# Editing a minibinder against a ChrR-like cupin protein

The target is a ChrR-like cupin domain-containing protein from Alphaproteobacteria.

Target sequence: MSDRDLEAQAAEYVLGTLDGDDRTAFEARLAVDPVVRARVDAWEQRLAPGVTVATVDQAPEPGAWQRLDAALSAHRAGDLGGITVRGDAGTWQPLAEGADIKLLWVDAAARTRSFLLRLAPGARVPAHPHPTTEECLVLSGDMVIGDTVFHAGDYHVAPAGLDHPELTSRGGGVVFIRGPLYA

Starting binder: GRPLTPANAAALGILLEEFIPDDPDFRRRFLRGAAAGEAVEDLARQLPDDLSPAVRRLLVKAVELFQSSR

This is the structural model for those sequences.
């Protein structure tokens, strides 16, 4: 199954139009594959109920204004021919001790994903091998890999296939990462 | 089918940008036709021939769903 076919099935799953044996097979993959879960989560956000708020004549539910703003931003990005994720948009999810992840974009054609890590002081993110290079840019605070400390503005490329030391932070920080979709 | 709500038109636009990224003129024409309630069968014939069966099914079923919604 191609990456585009997987992306289509994830969208169908979220819309509720994936039926029968295809749904059953997809659910089996979803249960065990965190990459598939991430693709479903991304589609849930892109197609979230906030996209429908403009047609509702009832009082907004809590958080509706934030979802409406995200939907308007996504719509404007569609007019520009790209994707815009505003800085205060998206959902932080726990990744590891002291570390949260926020997925920004899954690029199925390039087989990459872009995300933010939010690190508390003393965060511990285990290293895992990855099939292609991984880019890291520190947006705020610090990131520590082994004995090396990176500060805001520092950029690092982790080579493919190399195990690197556990990622941590001394004072806390936020880091942008782009790396392989199947890591 | 029924004309699309603005929200469902936006959702269809998002799907079209993902799966047909290289032809904005086609995406605009297709979205316009779907939003106006054009028959799903006619819209399906307009889809590029090189779409995989999975992508084609997604787009056709999304139009059916969105044109049946209030």
């Amino acid at each position: 199954m191609s990456d585009r076919d997987l992306e289509a099935q994830a969208a169908e799953y979220v819309l509720g139009t994936l039926d029968g044996d295809d749904r059953t097979a997809f659910e089996a993959r979803l249960a065990v594959d965190p990459v598939v879960r991430a693709r479903v989560d991304a589609w849930e956000q892109r197609l979230a109920p906030g996209v429908t708020v403009a047609t509702v004549d009832q009082a907004p539910e809590p958080g509706a204004w934030q979802r409406l703003d995200a939907a308007l931003s996504a719509h404007r990005a569609g007019d520009l021919g790209g994707i815009t994720v505003r800085g205060d948009a998206g959902t932080w999810q726990p990744l590891a001790e002291g570390a949260d992840i926020k997925l920004l974009w899954v690029d199925a054609a390039a087989r990459t994903r872009s995300f933010l890590l939010r690190l508390a002081p003393g965060a511990r993110v285990p290293a895992h091998p990855h099939p292609t290079t991984e880019e890291c840019l520190v947006l705020s605070g610090d990131m520590v890999i082994g004995d090396t400390v990176f500060h805001a503005g520092d950029y690092h490329v982790a080579p493919a296939g190399l195990d690197h030391p556990e990622l941590t932070s001394r004072g806390g920080g936020v880091v942008f990462i782009r790396g392989p979709l199947y890591a | 089918g029924r004309p699309l709500t603005p929200a469902n038109a936006a959702a269809l636009g998002i799907l079209l940008e993902e799966f047909i990224p290289d032809d904005p003129d086609f995406r605009r024409r297709f979205l316009r036709g779907a939003a106006a309630g054009e028959a799903v069968e006619d819209l399906a014939r307009q889809l590029p021939d090189d779409l995989s069966p999975a992508v084609r099914r997604l787009l056709v079923k999304a139009v059916e769903l969105f044109q049946s919604s209030r």

All structures and binding outcomes here are computed predictions, not measurements.

## Binder helices 1 and 4

Trial 1. How does E17→N/V55→W stack up against the starting binder?

Result: Far behind in predicted binding, with no reliable pose. Binder E17, in helix 1, has no lasting target contact, while V55, in helix 4, grazes target R4, D5 and A8. Tryptophan may be too bulky there, though the edits are not tested separately.

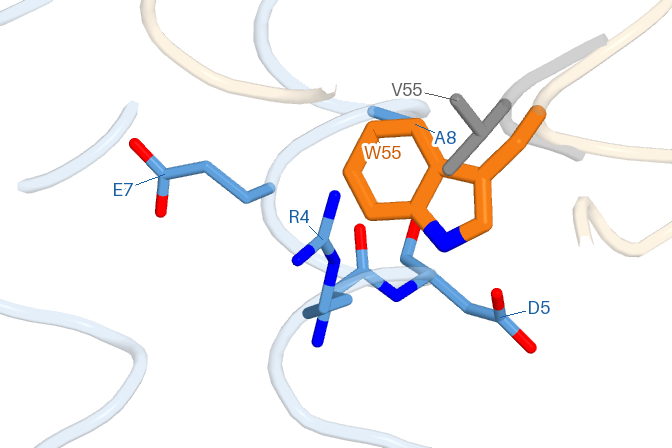
V55→W overlaid on the earlier pose near target R4, D5 and A8, with the old side chain gray, the new one orange and target residues blue. Only one of the repeated predictions is pictured each time, with dashes for its possible hydrogen bonds; the discussion ignores those that don't recur across predictions.

Trial 2. Is P6→V/E18→L/L65→I positive, negative or null for affinity?

Result: Strongly negative, by prediction, and the binder's placement becomes uncertain. Binder E18 lies against target W43 and forms a salt bridge with R46, which leucine cannot keep. Reshaping binder L65, which rests on target T17, could also matter. Binder P6 has no steady partner.

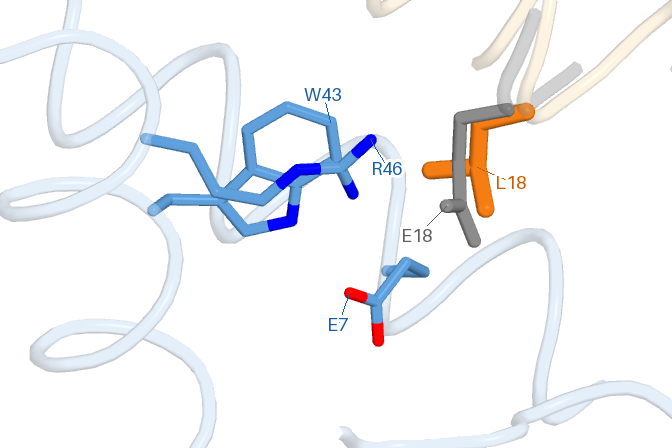
E18→L overlaid on the earlier pose, with target E7, W43 and R46.

Trial 3. Does A10→R/L15→I make this a weaker binder?

Result: Not weaker; it is predicted to be stronger and becomes the current lead. In binder helix 1, I15 packs against target W43 as leucine does, and position 10 has no steady contact before or after. The pose shifts, and binder E18 gains a salt bridge and a backbone hydrogen bond to target R4. The benefit may therefore be indirect, and neither edit can claim it alone.

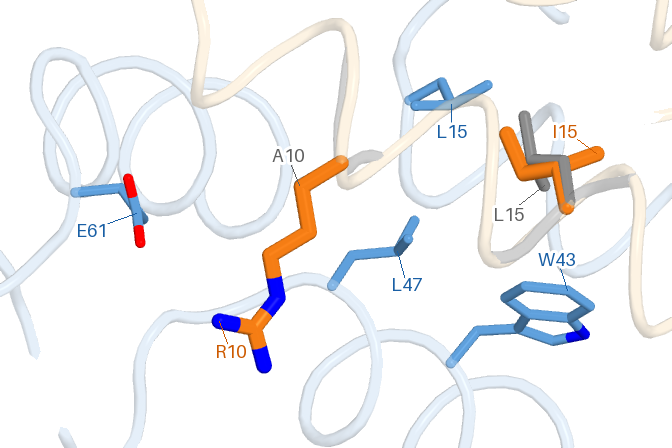
A10→R/L15→I near target L15, W43 and L47, with the old binder overlaid on the new pose.

Trial 4. Does N8→Q/K61→R leave the current lead's affinity intact?

Result: No, predicted affinity drops sharply, and no convincing complex forms. Binder K61, in helix 4, pairs with target D19 and hydrogen-bonds to the T17 backbone, while binder N8 has no consistent contact. Both edits lengthen a side chain but preserve its character, so the contacts do not explain the loss.

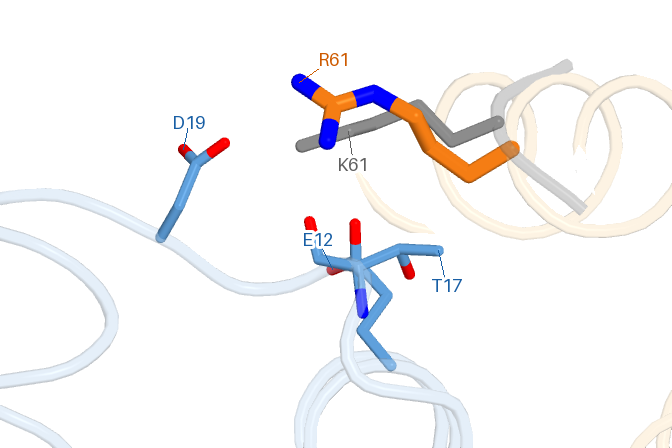
K61→R overlaid on the earlier pose, with target E12, T17 and D19.

Trial 5. Is binding impaired by I15→E/A54→S?

Result: Yes, severely in the model, which finds no dependable pose. Binder I15 sits against target W43, and binder A54 against target D5. Burying glutamate beside tryptophan would strip water from a charged group, a plausible cost, although the serine may contribute.

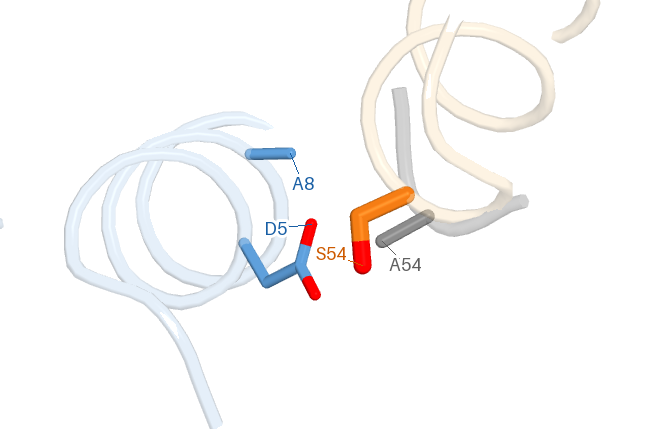
A54→S overlaid on the earlier pose, with target D5 and A8.

## Binder L58 and the surrounding hydrophobic face

Trial 6. Would E18→N/L58→M count as affinity-maturing?

Result: No, it erodes predicted affinity. Binder N18 hydrogen-bonds to target R46 and Y182 but loses glutamate's salt bridges to target R4 and R46. In helix 4, binder M58 keeps leucine's packing against target A8, A11 and E12. The pose shifts, bringing binder V55 onto target R4 and pairing binder K61 with target E12. These gains may not repay the lost charge pairing, though methionine could also fit less well.

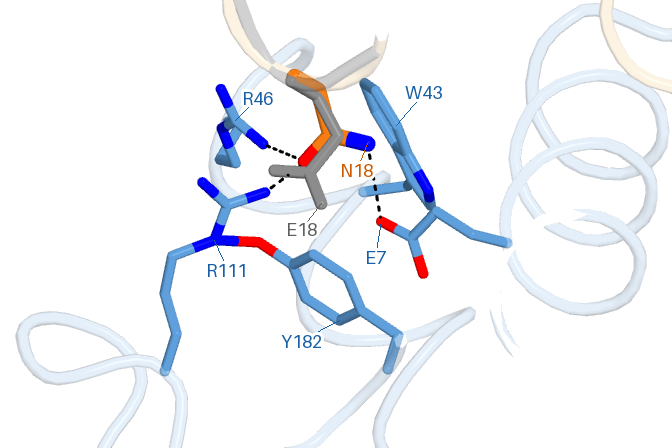
E18→N near target W43, R46 and Y182, with the old binder overlaid on the new pose.

Trial 7. How does L58→I/F66→M/R70→H compare with the current lead?

Result: Far behind in computed binding, without a credible pose. Isoleucine branches nearer the backbone than binder L58 and may sit poorly over target A8 and A11. Methionine removes the ring that binder F66 lays on target L15. Binder R70, at the chain's end, has no regular contact to lose.

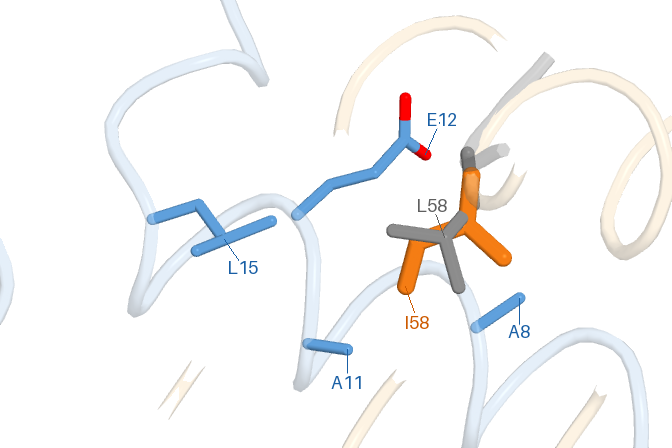
L58→I overlaid on the earlier pose, with target A8, A11, E12 and L15.

Trial 8. Does P6→Q/V55→I/F66→L rate as positive, negative or null?

Result: Strongly negative for predicted affinity, with the docking unresolved. Binder P6 makes no steady contact, and V55 only brushes target R4 and A8. Losing the binder F66 ring against target L15 is again a suspect, but remains unisolated.

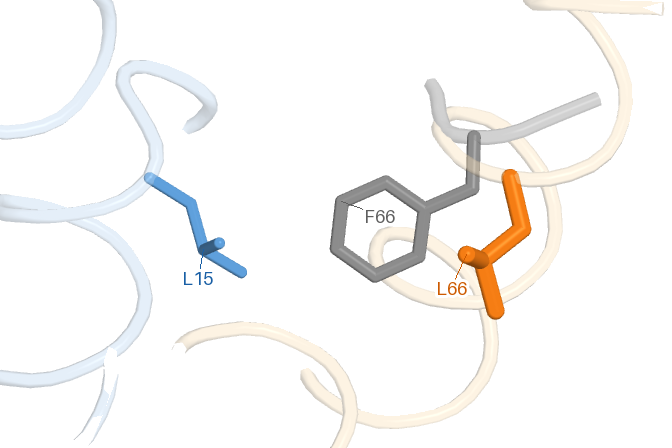
F66→L overlaid on the earlier pose, with target L15.

Trial 9. Might I14→V/L58→I make the binder weaker?

Result: Yes, much weaker by prediction, and no trustworthy pose emerges. Binder I14 reaches from helix 1 to target R46 and L47, so the shorter valine may leave a gap. L58→I recurs from trial 7, suggesting, without proving, that shape matters there as well as hydrophobicity.

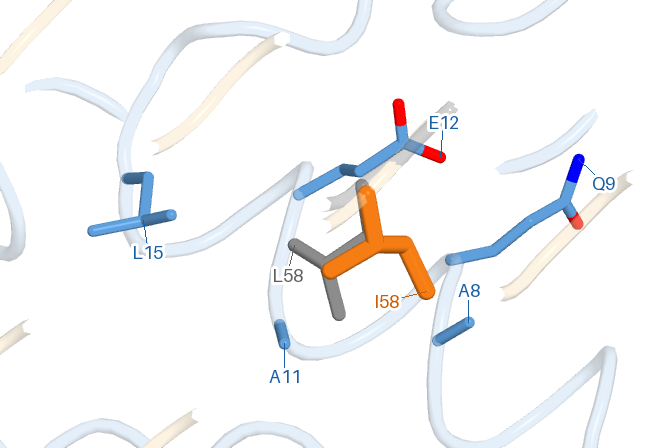
L58→I overlaid on the earlier pose, with target A8, Q9, A11 and E12.

Trial 10. Does affinity stay intact with A11→D/L58→Y?

Result: No, modelled affinity falls steeply, and the binder cannot be placed reliably. Binder A11 skims target L47, a nonpolar neighbor ill suited to aspartate. Tyrosine may also overfill the space binder L58 occupies against target A8, A11 and E12.

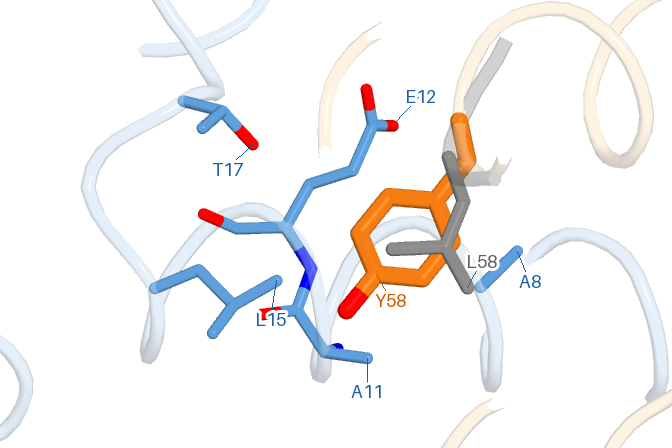
L58→Y overlaid on the earlier pose, with target A8, A11 and E12.

## Around binder positions 61 and 19

Trial 11. Is binding impaired by G33→K/K61→R/E64→R?

Result: Not at all; predicted binding is enhanced, making this the current lead. Binder R61 keeps lysine's contacts with target T17 and D19 and adds a salt bridge to target E12, against which binder R57 now also packs. Arginine's broad charged group seems suited to spanning these acids.

Binder positions 33 and 64 have no steady contacts before or after, but their added positive charge may complement this acidic patch. K61→R also appears in the unfavorable trial 4, so either N8→Q is harmful there or arginine depends on its accompanying edits.

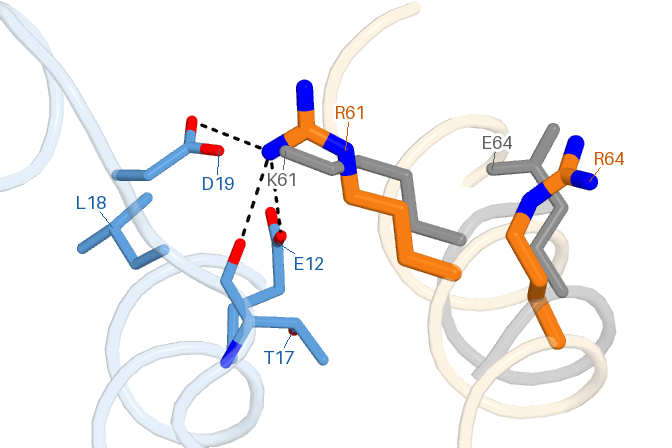
K61→R/E64→R with target E12, T17, L18 and D19.

Trial 12. Would F19→Y/V55→T be considered affinity-maturing?

Result: No, it greatly erodes predicted affinity and leaves the pose in doubt. Binder F19, in helix 1, nestles against target E7, A8 and W43, with a backbone hydrogen bond to R4. Binder V55 lightly touches target R4 and A8. Each edit introduces a hydroxyl, which may end up buried without a partner.

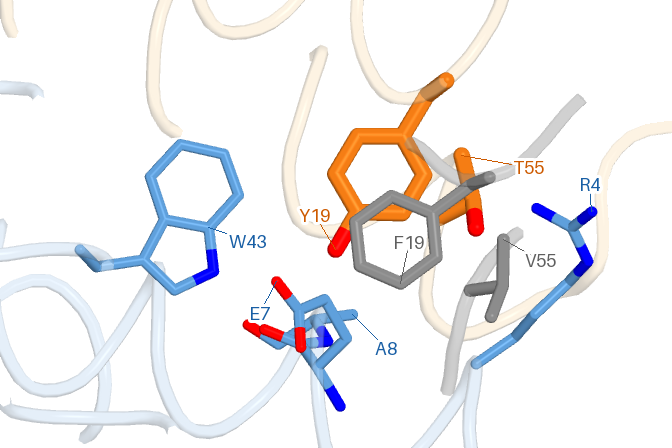
F19→Y/V55→T with target R4, E7, A8 and W43.

Trial 13. How does F19→A/L58→R/R61→K stack up against the current lead?

Result: Far behind in predicted binding, with no well-defined complex. Alanine removes the binder F19 ring from target W43, while arginine puts charge where binder L58 covers target A8 and A11. These seem likelier causes than binder K61, which earlier leads carry, though the bridge to target E12 may be lost.

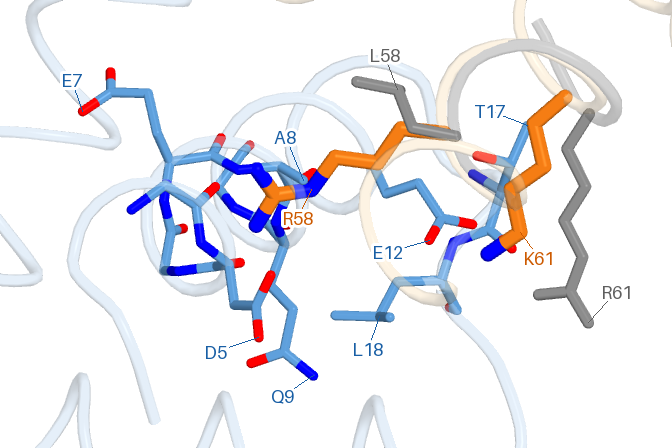
L58→R/R61→K overlaid on the earlier pose, near target A8, E12 and T17.

## Binder helix 2 and the interface margins

Trial 14. Is R32→A positive, negative or null for affinity?

Result: Positive, by prediction, and it becomes the current lead. Neither arginine nor alanine at this helix 2 position steadily engages the target, so contacts do not explain the gain. Alanine favors helices and might help the binder hold its shape.

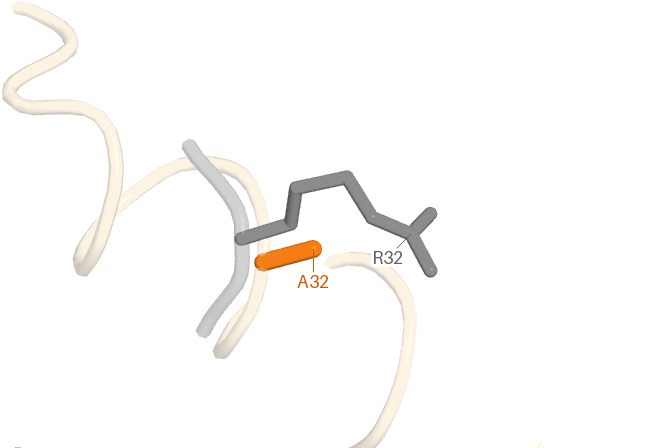
R32→A, with no target residue close enough to draw.

Trial 15. Does I15→M/I20→F/A62→L give a weaker binder?

Result: Yes, it is predicted to be far weaker, with no assured placement. Binder I20, in a loop, just reaches target R4, and binder A62, in helix 4, grazes target L15. Enlarging them may crowd the interface or the binder's core, while methionine may fit target W43 less snugly than binder I15 does.

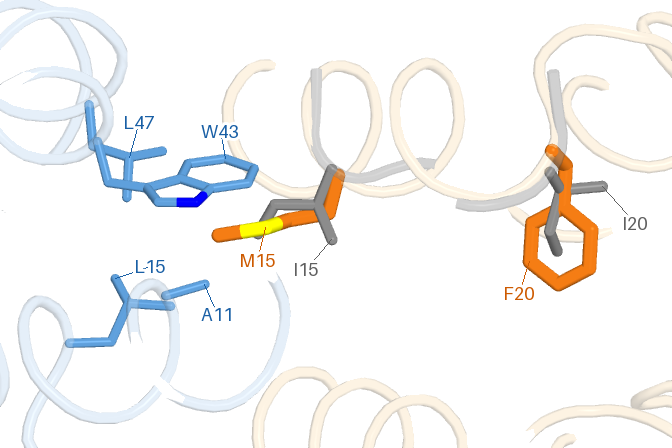
I15→M/I20→F with target A11, L15, W43 and L47.

## The whole interface

The best design comes from trial 14. It carries A10→R/L15→I/R32→A/G33→K/K61→R/E64→R and is predicted to bind far better than the start, with a confidently modelled interface.

Final binder: GRPLTPANARALGIILEEFIPDDPDFRRRFLAKAAAGEAVEDLARQLPDDLSPAVRRLLVRAVRLFQSSR

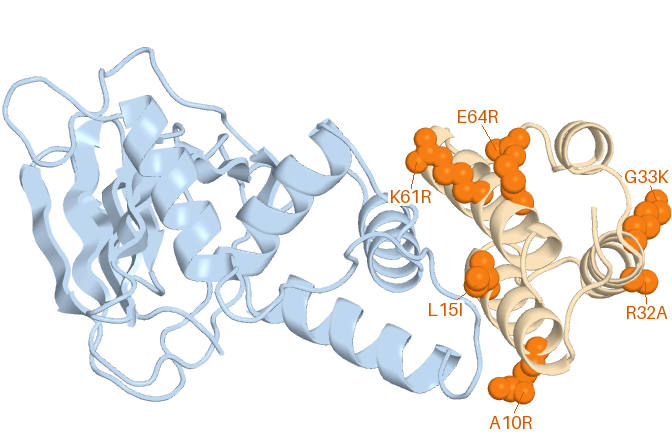
The final complex, with the target pale blue, the binder pale orange and side chains that differ from the start as orange spheres.

The predictions favor a closely fitted hydrophobic center: binder I14 against target R46, binder I15 and F19 against target W43, binder L58 over target A8 and A11, and binder F66 on target L15. Around it they favor complementary charges, with binder E18 pairing with target R46, and binder R57 and R61 with the acidic patch of target E12, D19 and D22.

The final model also engages the target loop from P49 to A54, through packing by binder A7, A11, L65 and F66 and hydrogen bonds from binder N8, R10 and S69. No single edit is shown to produce this arrangement.

The predictions argue against putting charge or hydroxyls into the hydrophobic center, enlarging lightly touching side chains, removing the charge of binder E18, or reshaping binder L58 and F66. These cautions are inferred from combined edits. The favored designs keep the central packing nonpolar and meet the target's acidic patch with arginines.